Biochemist: Which surface of the target, a Deinococcus glyoxalase, does this 64-residue minibinder cover?

Target: MTLLSGFDHMTIQAPADYQASARAFFGEFLQLPELPHPPVVTERGGLWFGLPDGRQLHIAVCEPFAPLDIGHPALRCVDLDALIRRAAEYRVAATPDDLLAPLRRVFLNDPWGNRLEIIERPEAG

Starting binder: QKSSDEKKFASVILENKKGEEITILEPVDDDFDDDEEKAIQKQVKRTLKNNPKFKQVGREIITR

A model of the two together, with the target as the first chain:
């Protein structure tokens, strides 16, 4: 038996009044479904998005807001080439990085400048 | 006009001197009016305030 069993969610921060841009970026562009959340989260301006593995990405308002210099979440992607093509369609920069070769990854910035790592992991893992 | 299945976004591209980019996506309608323009400008201004080394370098309307 282990004391921890995995990630439940990750929270990133956004400035006030971010919700329309977040729905466009995370909902439409990244195709993450928006999840229901308790009224207290809604009252504080939060949004929750689902991932296919049942984990969640949460967004919380932070004022004043500034992106972190280094800290960022990493999200798994089954088909990185498809993600890169979709990013180009939305004019979102997907910056490749080969430091961890042969693992493939790109970096994105969300609409407020938070850094997001997208790493390719074929399904079944 | 029958465009209920189409979604349009203003894609505003910000860039710093290192070549890093931030893209702002804002939903817009076919008739793109003054209120939608103000919403876009508000988001651009806020993002530039929070990322002061960036500047707007482009804007496109995309349809999905």
């Amino acid at each position: 038996m282990t004391l921890l069993s995995g990630f439940d969610h990750m929270t990133i921060q956004a400035p006030a009044d971010y919700q329309a841009s977040a729905r466009a970026f995370f909902g439409e562009f990244l195709q993450l479904p928006e999840l229901p959340h308790p009224p207290v989260v809604t009252e504080r301006g939060g949004l929750w998005f689902g991932l296919p593995d049942g984990r969640q990405l949460h967004i919380a308002v932070c004022e004043p807001f500034a992106p972190l210099d280094i800290g960022h979440p990493a999200l798994r992607c089954v088909d990185l080439d498809a993600l890169i093509r979709r990013a180009a369609e939305y004019r979102v920069a997907a910056t490749p990085d080969d430091l961890l070769a042969p693992l493939r990854r790109v970096f994105l910035n969300d609409p407020w400048g938070n850094r997001l790592e997208i790493i390719e992991r074929p399904e079944a893992g | 006009q029958k465009s209920s299945d189409e979604k349009k976004f203003a894609s505003v591209i910000l860039e710093n001197k290192k070549g890093e980019e931030i893209t702002i996506l804002e939903p817009v309608d076919d008739d793109f009016d003054d209120d939608e323009e103000k919403a876009i400008q508000k988001q651009v201004k806020r993002t530039l305030k929070n990322n002061p080394k960036f500047k707007q370098v482009g804007r496109e309307i995309i349809t999905r």

Structural biologist: Its strands lie against two target helices and an adjoining stretch of chain, a partly hydrophobic patch bordered by charges, while its helix meets nearby loops. All structures and outcomes here are computed, not measured.

Biochemist: How would Leu25Phe in the binder affect affinity?

Structural biologist: Predicted affinity is lower than the starting design's. Leu25, on the second strand, nestles against target Ala24, Phe25 and Tyr90. With phenylalanine no reliable binding arrangement emerges, perhaps because the ring is too bulky.

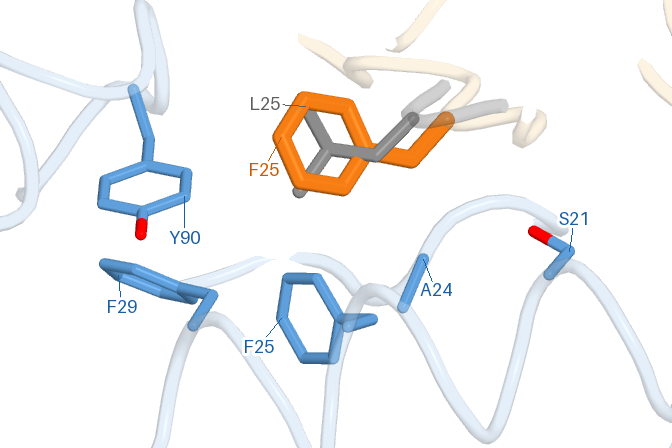
Leu25Phe, with the old side chain gray, the new one orange, and target residues including Ala24, Phe25 and Tyr90 blue. Each close-up shows one of several predicted models, with close polar atoms joined by dashes; the discussion ignores those that don't recur across predictions.

Biochemist: Does Arg64Tyr bind better or worse?

Structural biologist: Worse than the start, by prediction. Arg64, on the third strand, forms a salt bridge with target Glu89 and a hydrogen bond with target Tyr90, though it sits near the target's positive Arg86. This candidate cannot be placed confidently; losing the salt bridge may outweigh any relief from repulsion.

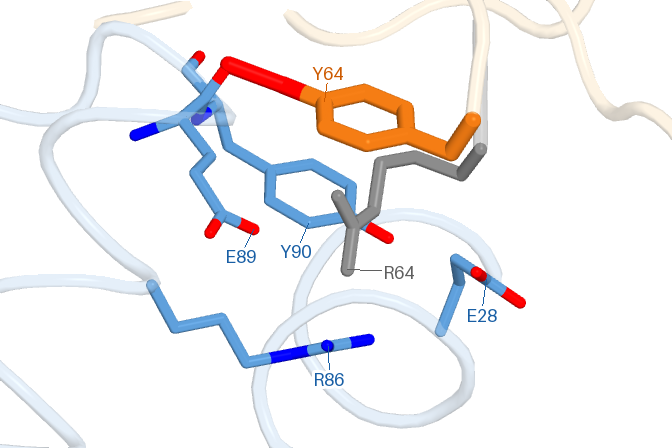
Arg64Tyr with target Arg86, Glu89 and Tyr90.

Biochemist: What does Glu26Tyr do to complex formation?

Structural biologist: It is predicted to favor it strongly, making this the best design so far. This second-strand position trades a hydrogen bond to target Ser21 for packing against target Ala20. Binder Ile24 and Thr47 gain packing against target Pro111 and Trp112 respectively, while binder Gln43 loses its bond to the target's Asp17 backbone. Covering more nonpolar surface probably helps.

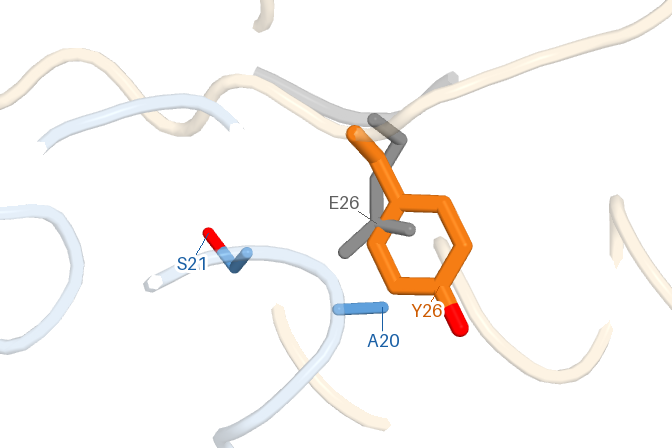
Glu26Tyr with target Ala20 and Ser21.

Biochemist: With Tyr26 kept, how would affinity compare after Arg46His?

Structural biologist: It is predicted to be lower. From the binder's helix, Arg46 rests on target Pro15, hydrogen-bonds to the target's Ala16 backbone and pairs with target Glu63. Histidine, shorter and mostly neutral, only grazes the first two.

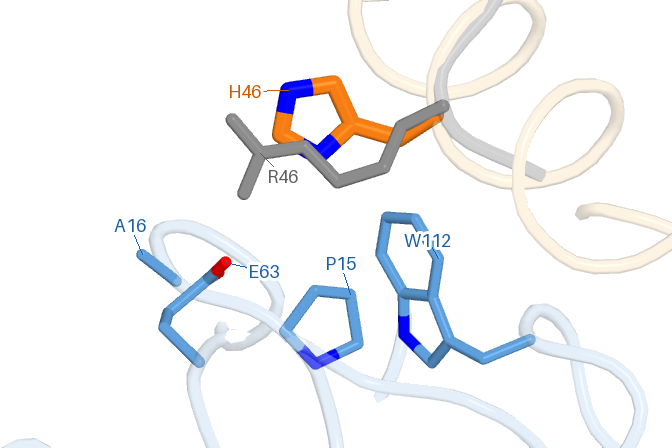
Arg46His with target Pro15, Ala16 and Glu63.

Biochemist: Would Asn51Tyr bind better or worse than the best design so far?

Structural biologist: Far worse, in the prediction. Asn51, in a binder loop, hydrogen-bonds to the backbone of target Trp112. Tyrosine instead lies against target Pro67 and Gly113, bonding to the latter's backbone. Those contacts apparently cannot replace the small amide's bond.

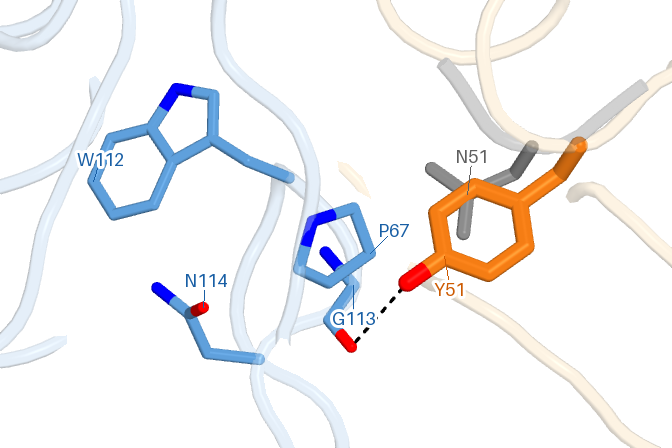
Asn51Tyr with target Pro67, Trp112 and Gly113.

Biochemist: How does Ser11Ala affect complex formation?

Structural biologist: The complex is predicted to be favored, so Ala11 stays. This first-strand position keeps its packing against target Arg91 but loses a hydrogen bond to the target's Tyr90 backbone. Binder Arg46 also loses its salt bridge. The contacts don't explain the gain.

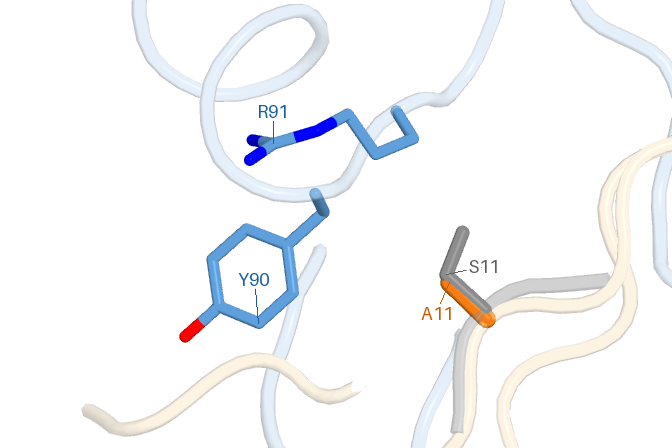
Ser11Ala with target Tyr90 and Arg91.

Biochemist: Imagine adding only Lys7Tyr. What happens to affinity?

Structural biologist: Computed affinity is far lower. Lys7, on the first strand, forms a salt bridge with target Glu28. Tyrosine meets target Ala88 and Glu89 instead, with the binder sitting differently, so the charge pair may help set its position.

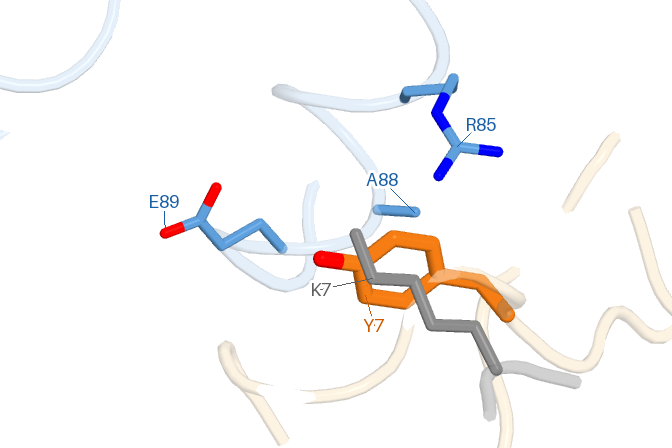
Lys7Tyr with target Ala88 and Glu89, the old binder overlaid on the new pose.

Biochemist: If I ordered Ile22Tyr + Gln43Glu + Asn51Phe, should I expect better or worse binding?

Structural biologist: Expect much worse. Beforehand, second-strand Ile22 lies against target Asn109, Pro111 and Gly113, helical Gln43 hydrogen-bonds to target Ser21, and Asn51 bonds to the target's Trp112 backbone. Afterward there is no dependable placement. Phenylalanine cannot make asparagine's bond, but no single change can be blamed.

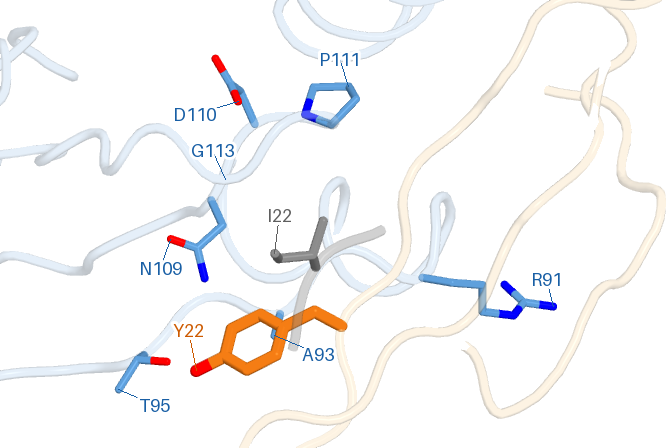
Ile22Tyr overlaid on the earlier design's pose, with target Asn109, Pro111 and Gly113.

Biochemist: What is the prediction for complex formation with Ile24Leu?

Structural biologist: It is predicted to be strongly disfavored. Either side chain on the second strand touches target Pro111, but binder Gln43 loses its bond to target Ser21. That hardly explains so large a drop; isoleucine's branching near the backbone may support the strand better.

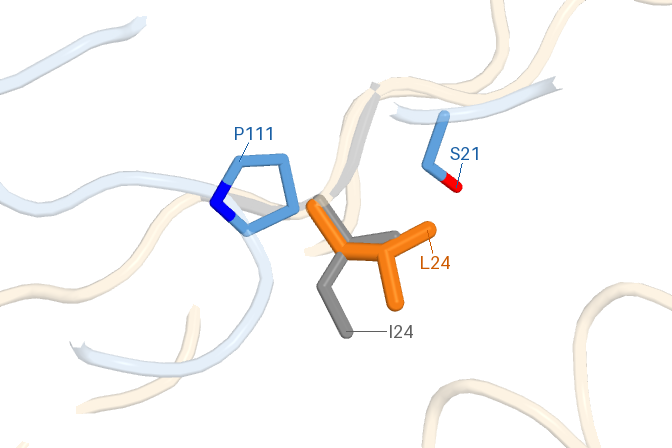
Ile24Leu with target Ser21 and Pro111.

Biochemist: How would affinity compare with Leu25Lys?

Structural biologist: Modelled affinity is far lower. In the best design so far, Leu25 has its hydrophobic contacts plus a backbone hydrogen bond to target Ser21. Lysine leaves the binder's position uncertain, plausibly because burying a charge there is costly.

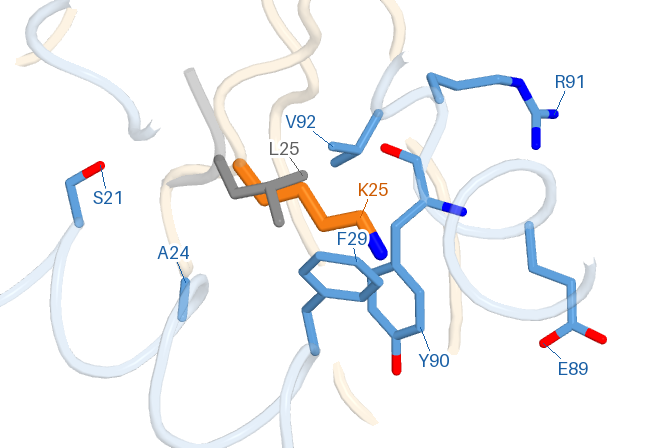
Leu25Lys overlaid on the earlier design's pose, with target Ser21, Ala24 and Tyr90.

Biochemist: Does Ala10Val + Glu21Gln + Phe54Tyr bind better or worse?

Structural biologist: Better, by prediction, and all three are carried forward. Binder position 10, on the first strand, has no lasting target contact either way. Second-strand Gln21, like the glutamate, touches target Ala93 and bonds through its backbone to target Asn109. In a binder loop, Tyr54 brushes that asparagine, whereas Phe54 had no stable contact. Binder Lys7 also gains packing against target Glu28. Valine's preference for strands or the removed charge might help, but neither is isolated.

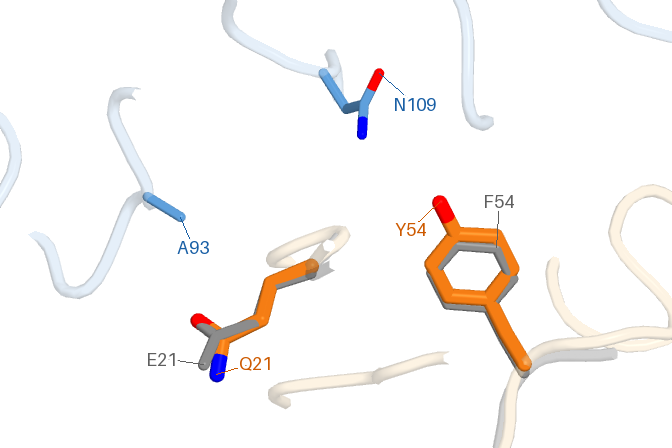
Glu21Gln + Phe54Tyr with target Ala93 and Asn109.

Biochemist: What does Ala11Ser + Glu36Asp + Gln43Glu do to complex formation?

Structural biologist: It is predicted to disfavor it. Binder Ser11 regains its bond to the target's Tyr90 backbone. In the binder's helix, position 36 stays out of steady contact and Glu43 keeps the bond to target Ser21. Binder Arg46 gains a bond to the target's Asp17 backbone, but binder Lys7, Phe9 and Ile24 lose packing against target Glu28, Ala24 and Pro111 respectively. That fits the earlier preference for Ala11, without singling it out.

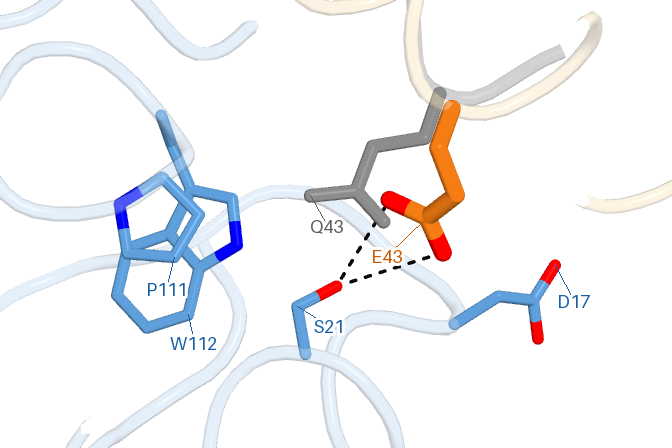
Gln43Glu with target Asp17, Ser21 and Pro111.

Biochemist: Imagine Leu25Phe on the best design so far. How does affinity compare?

Structural biologist: It is predicted to be far lower. Leucine fits against target Ala24, Phe25 and Tyr90, and the ring again yields no trustworthy arrangement. Together with the lysine result, this suggests both shape and hydrophobicity matter.

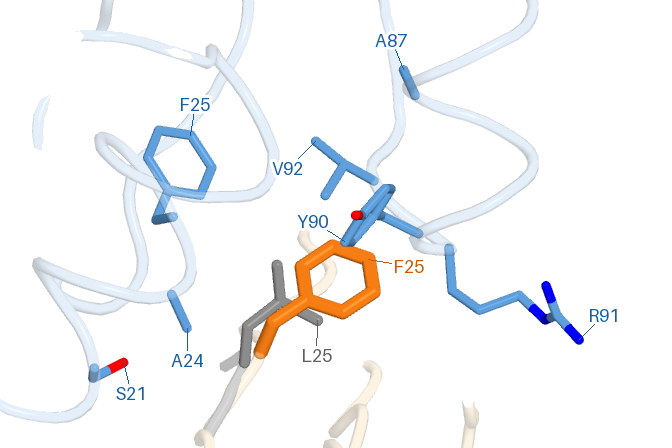
Leu25Phe overlaid on the earlier design's pose, with target Ala24, Phe25 and Tyr90.

Biochemist: Would Gln21Glu + Gln43Glu + Val57Thr bind better or worse?

Structural biologist: Worse; predicted binding drops. Binder positions 21 and 43 keep their contacts, and third-strand position 57 has no persistent ones either way. However, binder Ala11 loses contact with target Arg91, and binder Leu25 with target Ser21 and Phe25. The added negative charge might unsettle the fit, though the changes can't be separated.

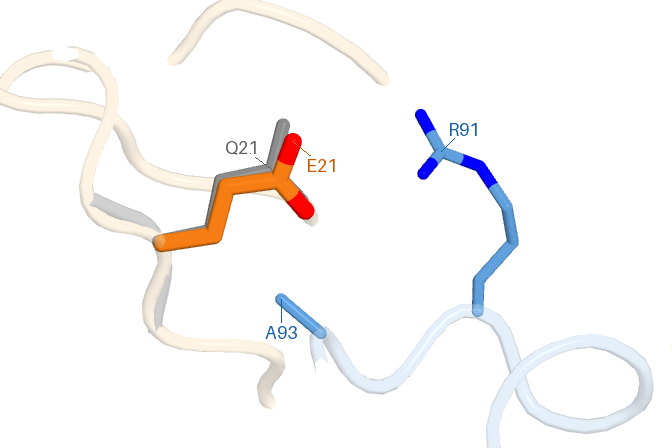
Gln21Glu with target Arg91 and Ala93.

Biochemist: How does Gln1Asn affect complex formation?

Structural biologist: It is predicted to leave it about the same, and isn't kept. Neither amide at the binder's tip holds a contact with the target.

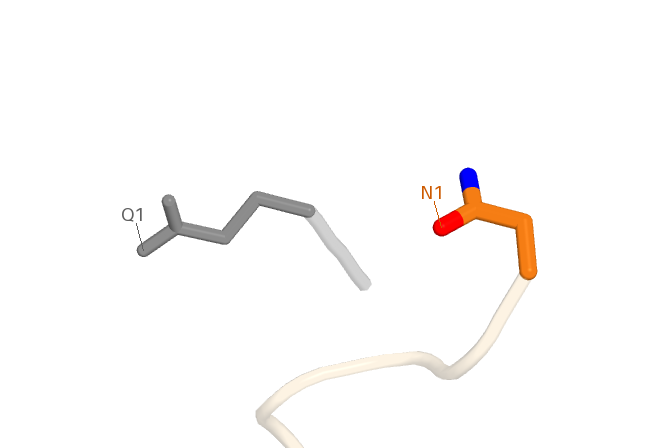
Gln1Asn, the old binder overlaid on the new pose, with no target residue near enough to draw.

Biochemist: And how would affinity compare with Phe32Asp?

Structural biologist: Predicted affinity is roughly unchanged, so Phe32 stays. Neither residue in this binder loop engages the target consistently, which probably explains the tolerance.

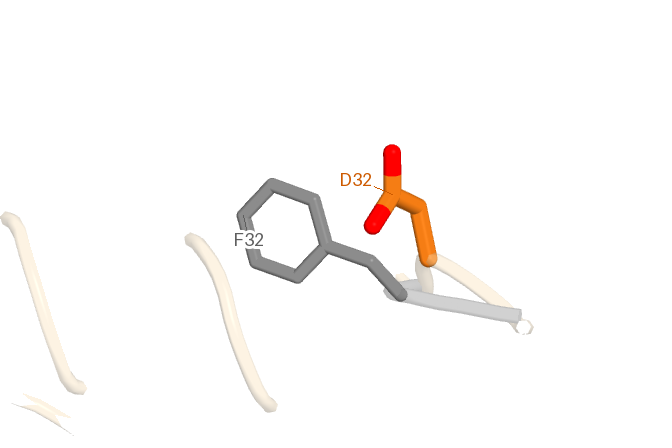
Phe32Asp, with no target residue near enough to draw.

Biochemist: Which design is best overall?

Structural biologist: The one carrying Ala10Val + Ser11Ala + Glu21Gln + Glu26Tyr + Phe54Tyr. Its interface is confidently modelled, and it is predicted to bind far better than the start.

Final binder: QKSSDEKKFVAVILENKKGEQITILYPVDDDFDDDEEKAIQKQVKRTLKNNPKYKQVGREIITR

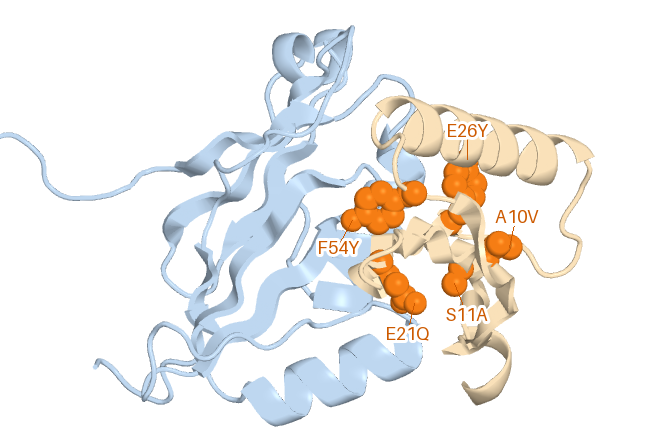
The final complex, with the target pale blue, the binder pale orange and side chains that differ from the start as orange spheres.

Biochemist: So what does this target want from a binder?

Structural biologist: The predictions favor a closely fitted, largely nonpolar second strand: Ile24 against target Pro111, Leu25 against target Ala24, Phe25 and Tyr90, and Tyr26 over target Ala20. Binder Phe9, Ile22, Thr23 and Ile62 extend that packing, though none is changed alone, and alanine is preferred to serine at binder position 11.

Around that center, they favor long, positive side chains: Lys7 for target Glu28, Arg64 for target Glu89, and Arg46 for target Pro15 and Ala16. A small amide, Asn51, suits the target's Trp112 backbone.

They disfavor a ring or charge at binder position 25, leucine at 24, and the aromatic replacements tried at 7, 46, 51 and 64. Gln43Glu deserves caution, since every candidate carrying it fares worse, though always alongside other changes.